# Designing a minibinder against a histidine phosphatase family protein

The target is a histidine phosphatase family protein from Flavobacteriaceae.

Target sequence: MKKIVFIRHGKSSWTHSLPDIQRPLKKRAYHDATLVSQRFEKENFIPDIVYSSPAIRAFTTCKLITRALDINKSDIEIVDDLYDFAGQDVIKFIQNLNNAINKIMLFGHNYAFTSLVNSLGNRYIDNLPTTGLVLIEFNSESWKNLSDGVTKLILFPKDLR

Starting minibinder: MSELRKILKIARKILKILSKEFQKYIAEERRKNGKPFADILIDIIARLEDAIDDLEEIIDENE

In silico complex, binder last:
């Protein structure tokens, strides 16, 4: 049984002349992270490992949510392949994971995550919003050829406000 | 508001296509020294994404 939680980074700021990878979150993103964390805590999901894109907006969202869920900082890894807007690097990363890992959280970007949620799970979404969370479960012992997942949870911040 | 949601759907389809096509060049540039072209393409994708998200929020607030 393999489980993936996809979390898109929070709403970010354009008010600075910064490279995209360094753009910080807006204040709204902190509130949304709290709302999503409070709702997701009820699922009692304990990941084996958490992976984040190196983009500041993704890693800050990751820190906010993992702290709220009491997940050890030592279980968080930054992965360059998650700085991916189309999904090809993300899916290759997933497919190459050690099969001893069963439950992961990924913090990343659109349109990669919307595309992967729709291609891997069984519920269609038009868009994964900022700080949106989707849990997909797979009846598989291997990461290599994931397909036909069951979408167990969809959390959009607007529905929690 | 139905017309704005049709426009939103079209905009998302365009963003999906652009993200896929631009990512090919972004991935190529990541394997080379220096990334000025990749940074421009990334900035374009991210700005379009944010604008489309803002459009959806406005539509949602007015329903």
């Amino acid at each position: 049984m393999k489980k993936i939680v996809f979390i898109r980074h929070g709403k970010s700021s354009w008010t600075h002349s910064l490279p995209d990878i360094q753009r910080p979150l807006k204040k709204r993103a902190y509130h949304d992270a709290t709302l999503v964390s409070q709702r997701f805590e009820k699922e009692n999901f304990i990941p084996d490992i958490v992976y984040s894109s190196p983009a500041i907006r993704a890693f800050t969202t990751c820190k906010l949510i993992t702290r709220a869920l009491d997940i050890n900082k030592s279980d968080i890894e930054i992965v360059d392949d998650l700085y991916d807007f189309a999904g090809q690097d993300v899916i290759k990363f997933i497919q190459n994971l050690n099969n001893a890992i069963n439950k992961i959280m990924l913090f990343g970007h659109n349109y990669a995550f919307t595309s992967l949620v729709n291609s891997l799970g069984n519920r269609y979404i038009d868009n994964l919003p900022t700080t949106g969370l989707v849990l997909i479960e797979f009846n598989s012992e291997s990461w290599k050829n994931l397909s036909d997942g069951v979408t167990k949870l969809i959390l959009f911040p607007k529905d929690l406000r | 508001m139905s017309e704005l949601r049709k426009i939103l759907k079209i905009a998302r389809k365009i963003l999906k296509i652009l993200s896929k096509e631009f990512q090919k060049y972004i991935a190529e540039e990541r394997r080379k020294n220096g990334k000025p072209f990749a940074d421009i393409l990334i900035d374009i994708i991210a700005r379009l994404e944010d604008a489309i998200d803002d459009l959806e929020e406005i539509i949602d607030e007015n329903e």

All structures and binding outcomes here are computed, and none is measured.

## Around the target's R8, W14 and F85

The first mutant is K16E+D53N, with the starting design as its parent. The binder's K16 rests on target Y111, and D53 forms a salt bridge with target R8. Against the parent, the mutant is at a disadvantage in predicted binding. It has no reliable pose, so its contacts are unknown. Removing the charge opposite R8 is a plausible cause, but so is reversing the charge at 16.

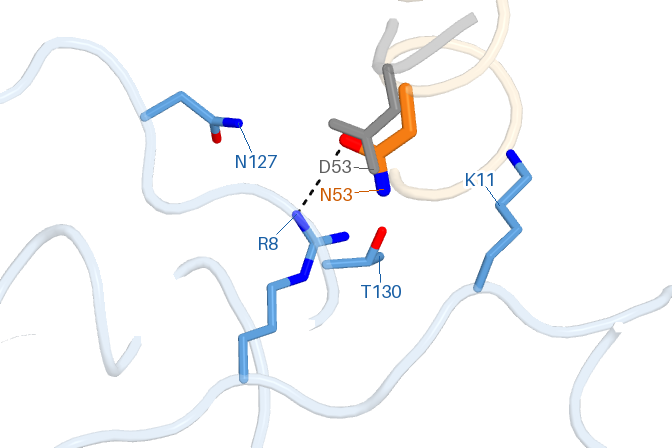
D53N near target R8, K11, N127 and T130, with the old side chain gray, the new one orange and target residues blue. In every panel, a dashed line is a polar contact in that particular model; only those that persist from model to model count as bonds in the text.

In Q23N+R30Y+R47V, the binder's Q23 lies against target D84 and A86 and hydrogen-bonds to the F85 backbone. R30 bonds to the backbone of target Y83, and R47 leans on target W14. The set is a large predicted loss for binding, with no trustworthy placement. All the replacements shorten the side chain's reach, and any could be responsible.

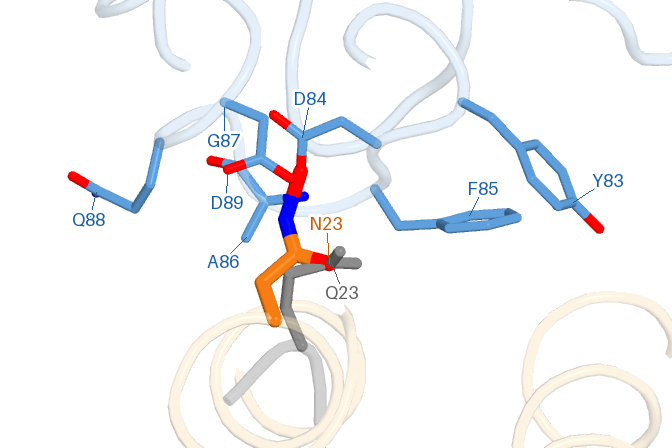
Q23N beside target residues Y83 through D89.

Next comes L15D+A46M. The binder's L15 has no stable target contact, while A46 sits against target W14. Predicted binding holds. M46 touches both W14 and target F85, and D15 grazes target Y111. The binder's E49 stops packing against target R8 and bonds to the Y111 backbone. There seems to be room for a longer side chain at 46, without evident benefit.

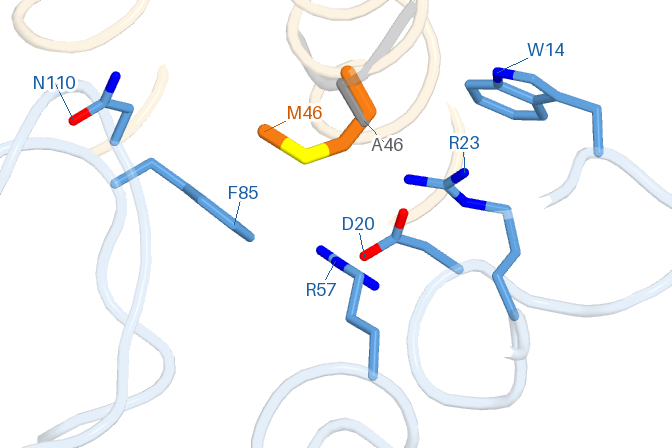
A46M among target W14, D20, R23 and F85.

I42F+R47H changes I42, which nestles against target D20, Y83 and F85, and R47, which lies on target W14. The parent has a large advantage in predicted binding, and the mutant cannot be placed with confidence. A rigid ring may not fit where isoleucine does, though histidine could also be a poor substitute for arginine against tryptophan.

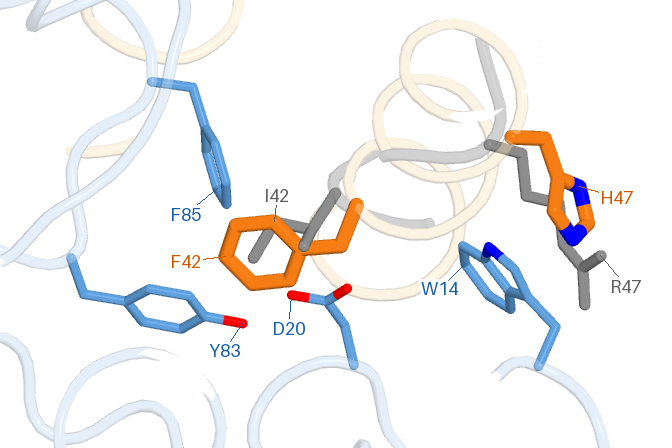
I42F+R47H laid onto the parent's pose, with target W14, D20, Y83 and F85.

A46S+E49N alters the alanine against target W14 and a glutamate that forms a salt bridge with target R8. The pair is a predicted gain for binding and becomes the parent. S46 keeps the W14 contact and adds a hydrogen bond to target D20, while N49 packs against target N110 and bonds to its backbone. Short polar groups appear to suit this region, and D53 remains to pair with R8. Neither mutation can be credited separately.

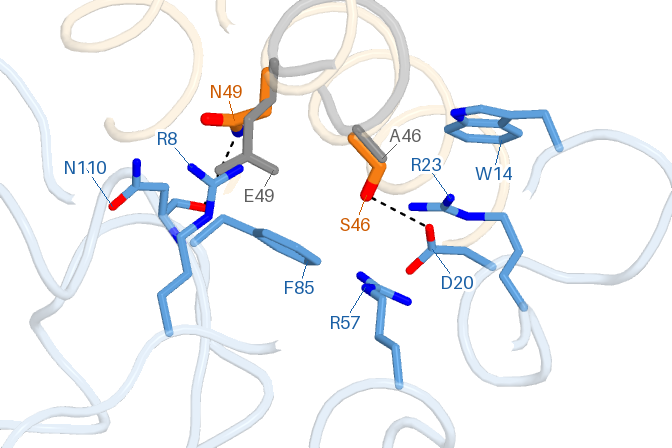
A46S+E49N among target R8, W14, D20 and N110.

## The target's Y111, K11 and R28

L15R+E57D replaces a leucine that now contacts target Y111 and a glutamate paired with target K11 and R28. Modelled binding stays about level, so the parent is kept. D57 preserves both salt bridges. R15 lies on Y111 and hydrogen-bonds to target N127, but it also approaches the positive target R8, which may offset the new bond.

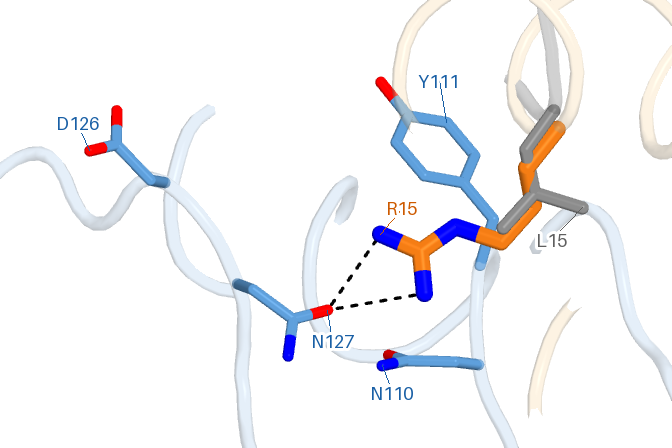
L15R beside target N110, Y111, D126 and N127.

K16F+E57W puts aromatic rings in place of the lysine on target Y111 and the glutamate between target K11 and R28. The predicted advantage goes to the parent. F16 contacts target S115 instead of Y111, and W57 only brushes target R28 and R161. Neither ring seems to recover what it displaces.

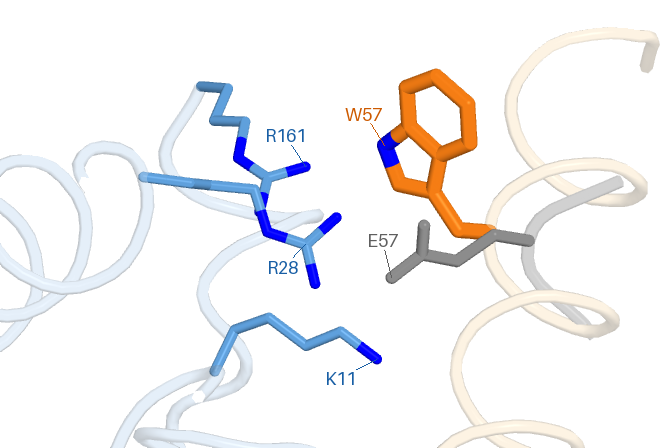
E57W near target K11, R28 and R161.

In A11M+N49Q, the binder's A11 has no lasting target contact, while N49 bonds to the backbone of target N110. The pair is a predicted loss for binding. Q49 still touches N110 but lacks the hydrogen bond, and M11 gains no contact. The extra methylene probably misplaces the amide, although an indirect effect of M11 cannot be excluded.

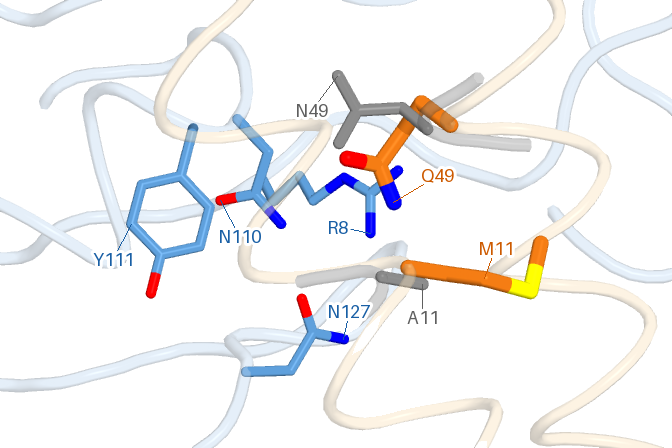
N49Q+A11M with target R8, N110, Y111 and N127.

R30L+D50Y changes R30, bonded to the backbone of target Y83, and D50, which hydrogen-bonds to target W14 and pairs with target R23. Predicted binding worsens sharply. L30 loses touch with the target. Y50 packs against target K11 and W14 and bonds to target K26, but these contacts apparently cannot make up for the polar ones lost at the two positions.

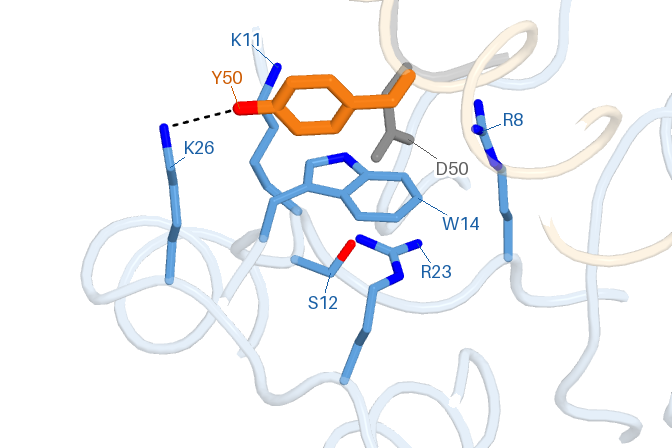
D50Y among target K11, W14, R23 and K26.

K20I+E57R alters the binder's K20, which skims target A86 and Q88, and E57, paired with target K11 and R28. Against the parent, predicted binding is a tie, and neither mutation is kept. I20 stays marginal. R57 brings a like charge near R28, while the binder's D50 switches from target R23 to K11. Tolerating a charge reversal suggests that the salt bridges at 57 are dispensable.

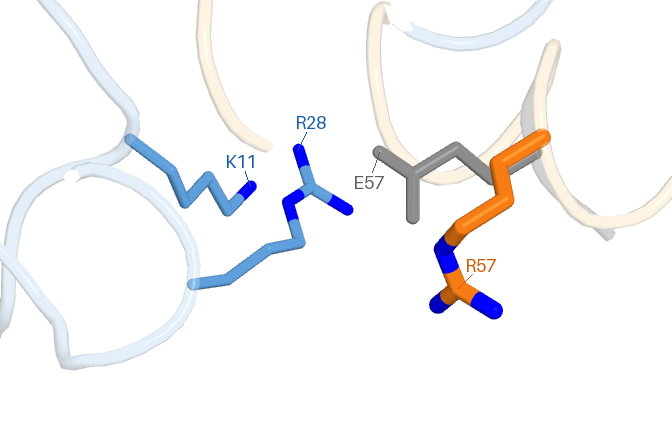
E57R facing target K11 and R28.

Q23V+I45L+E57L changes the binder's Q23, bonded to the backbone of target F85, along with I45, which packs against F85, and E57, with its salt bridges. The set is a large loss for predicted binding and yields no dependable pose. Valine cannot make glutamine's side-chain hydrogen bond. Both mutants that alter Q23 fare very poorly, making it a suspect, though each has other changes.

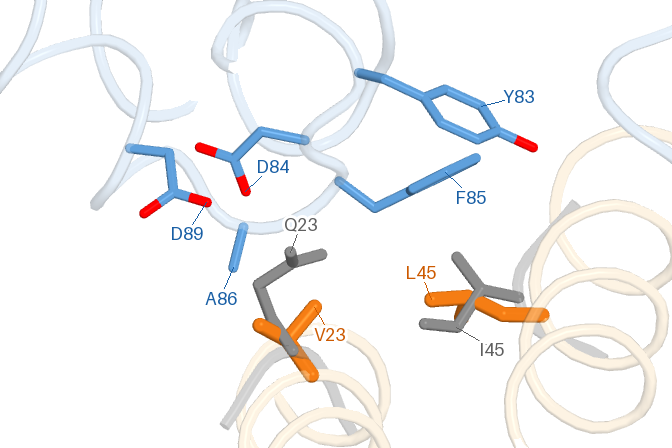
Q23V+I45L beside target Y83, D84, F85, A86 and D89.

## The target's N127, D89 and basic residues

In R12F+L15R+D60Q, the binder's R12 rests on target N127, L15 rests on target Y111, and D60 pairs with target K158. Predicted binding improves, and this mutant becomes the parent. F12 covers target D126 and N127. R15 contacts target N110 and Y111 and bonds to N127, still close to R8, while Q60 lies against K158. The binder's K9 also gains a salt bridge to D126, and E56 a hydrogen bond to N127. Broader coverage of this loop may explain the gain. L15R earlier gave a tie alongside E57D, so it may not be enough alone.

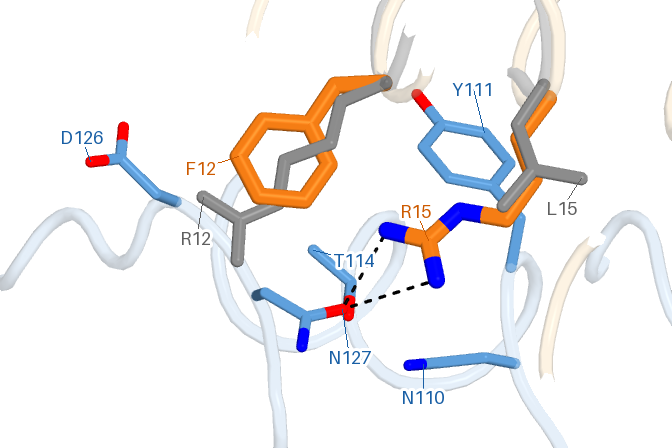
L15R+R12F near target N110, Y111, T114, D126 and N127.

D43M+D53E replaces D43, which sits near the like charge of target D20, and D53, the partner of target R8. Predicted binding favors the parent by a wide margin, and no convincing pose emerges. Removing a repulsion and keeping an acid both look harmless on paper. Since D53N also appeared in a weaker mutant, R8 may need aspartate's length as well as its charge, but M43 could be at fault.

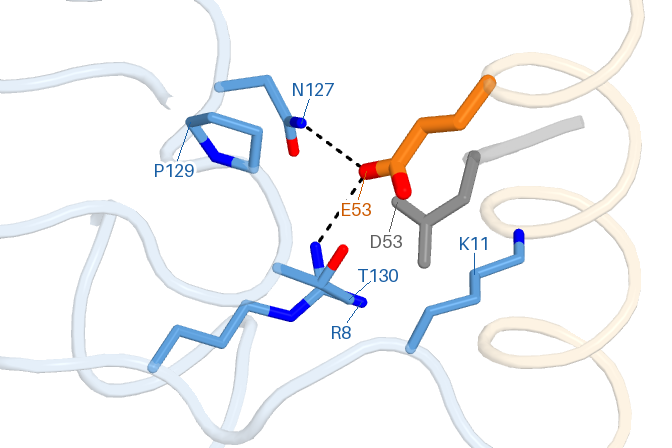
D53E near target R8, K11, N127, P129 and T130.

A27N+G34N changes A27 in the binder's first helix and G34 in its connecting loop, neither of which holds a target contact. The pair is a predicted gain for binding and is carried forward. N27 hydrogen-bonds to target D89, while N34 stays clear of the target. The new bond plausibly extends the interface, though N34 might help by shaping the loop.

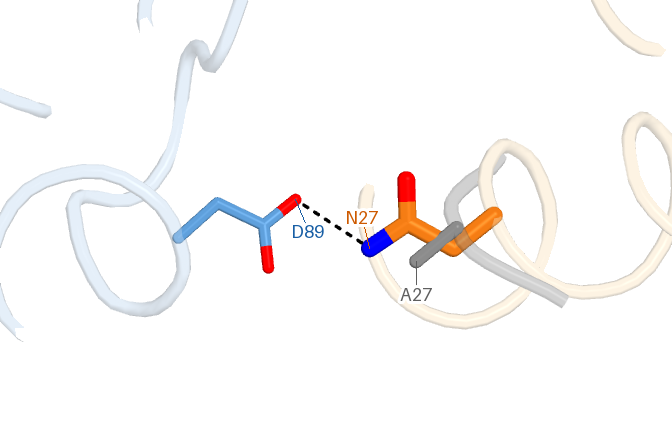
A27N beside target D89.

In I7V+E57D, the binder's I7 makes no persistent target contact, and E57 now pairs only with target R28. Predicted binding holds, and the parent stays. V7 remains off the interface, while D57 pairs with both target K11 and R28. The added salt bridge brings no evident benefit, consistent with a tolerant position.

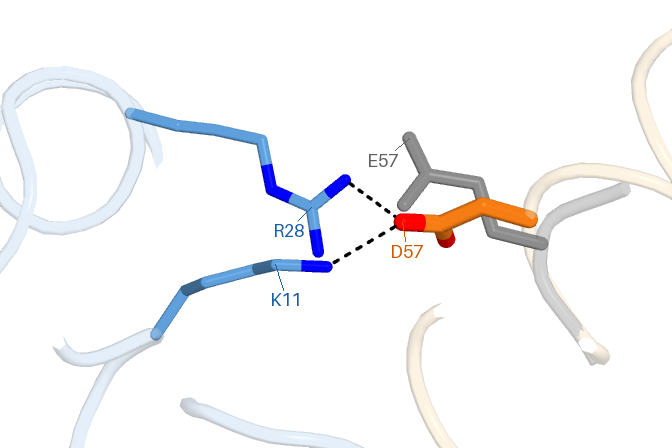
E57D with target K11 and R28.

I45V+E57D shortens the isoleucine against target F85 and the glutamate opposite target R28. Compared with the parent, it is a predicted tie and is not adopted. V45 still packs against F85, and D57 again engages target K11 and R28. A smaller branched side chain seems sufficient at 45.

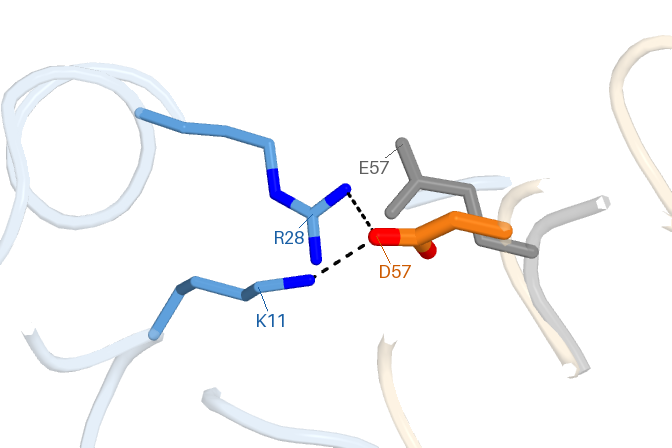
E57D facing target K11 and R28.

## The whole interface

The best design carries R12F+L15R+A27N+G34N+A46S+E49N+D60Q. It is predicted to bind far better than the start, with a confidently modelled interface.

Final minibinder: MSELRKILKIAFKIRKILSKEFQKYINEERRKNNKPFADILIDIISRLNDAIDDLEEIIQENE

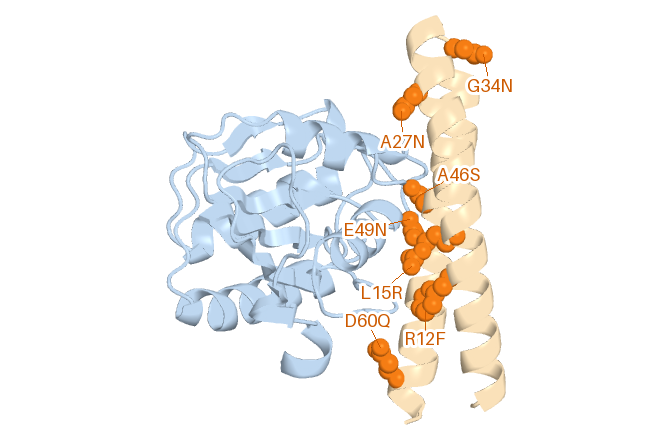
The final complex, with the target pale blue, the binder pale orange and side chains that differ from the start as orange spheres.

The predictions favor a small hydrophobic contact surrounded by well-placed polar groups, though every mutant combines changes and single-position preferences remain inferences. Against target F85, they favor branched aliphatic side chains: isoleucine at binder position 42, and isoleucine or valine at 45. Around target W14 and D20, they favor serine at 46, arginine at 47 and aspartate at 50. Binder amides supply hydrogen bonds, from Q23 to the F85 backbone, N49 to the N110 backbone and N27 to target D89. The binder's D53 pairs with target R8, while F12 and R15 cover the region of target Y111, D126 and N127, with K16 also on Y111.

The predictions argue against aromatic rings at 42 and 50, replacing Q23 or K16, and even conservative changes at 49 and 53. Position 57 accepts either charge, although both mutants with a hydrophobic residue there are predicted to bind worse.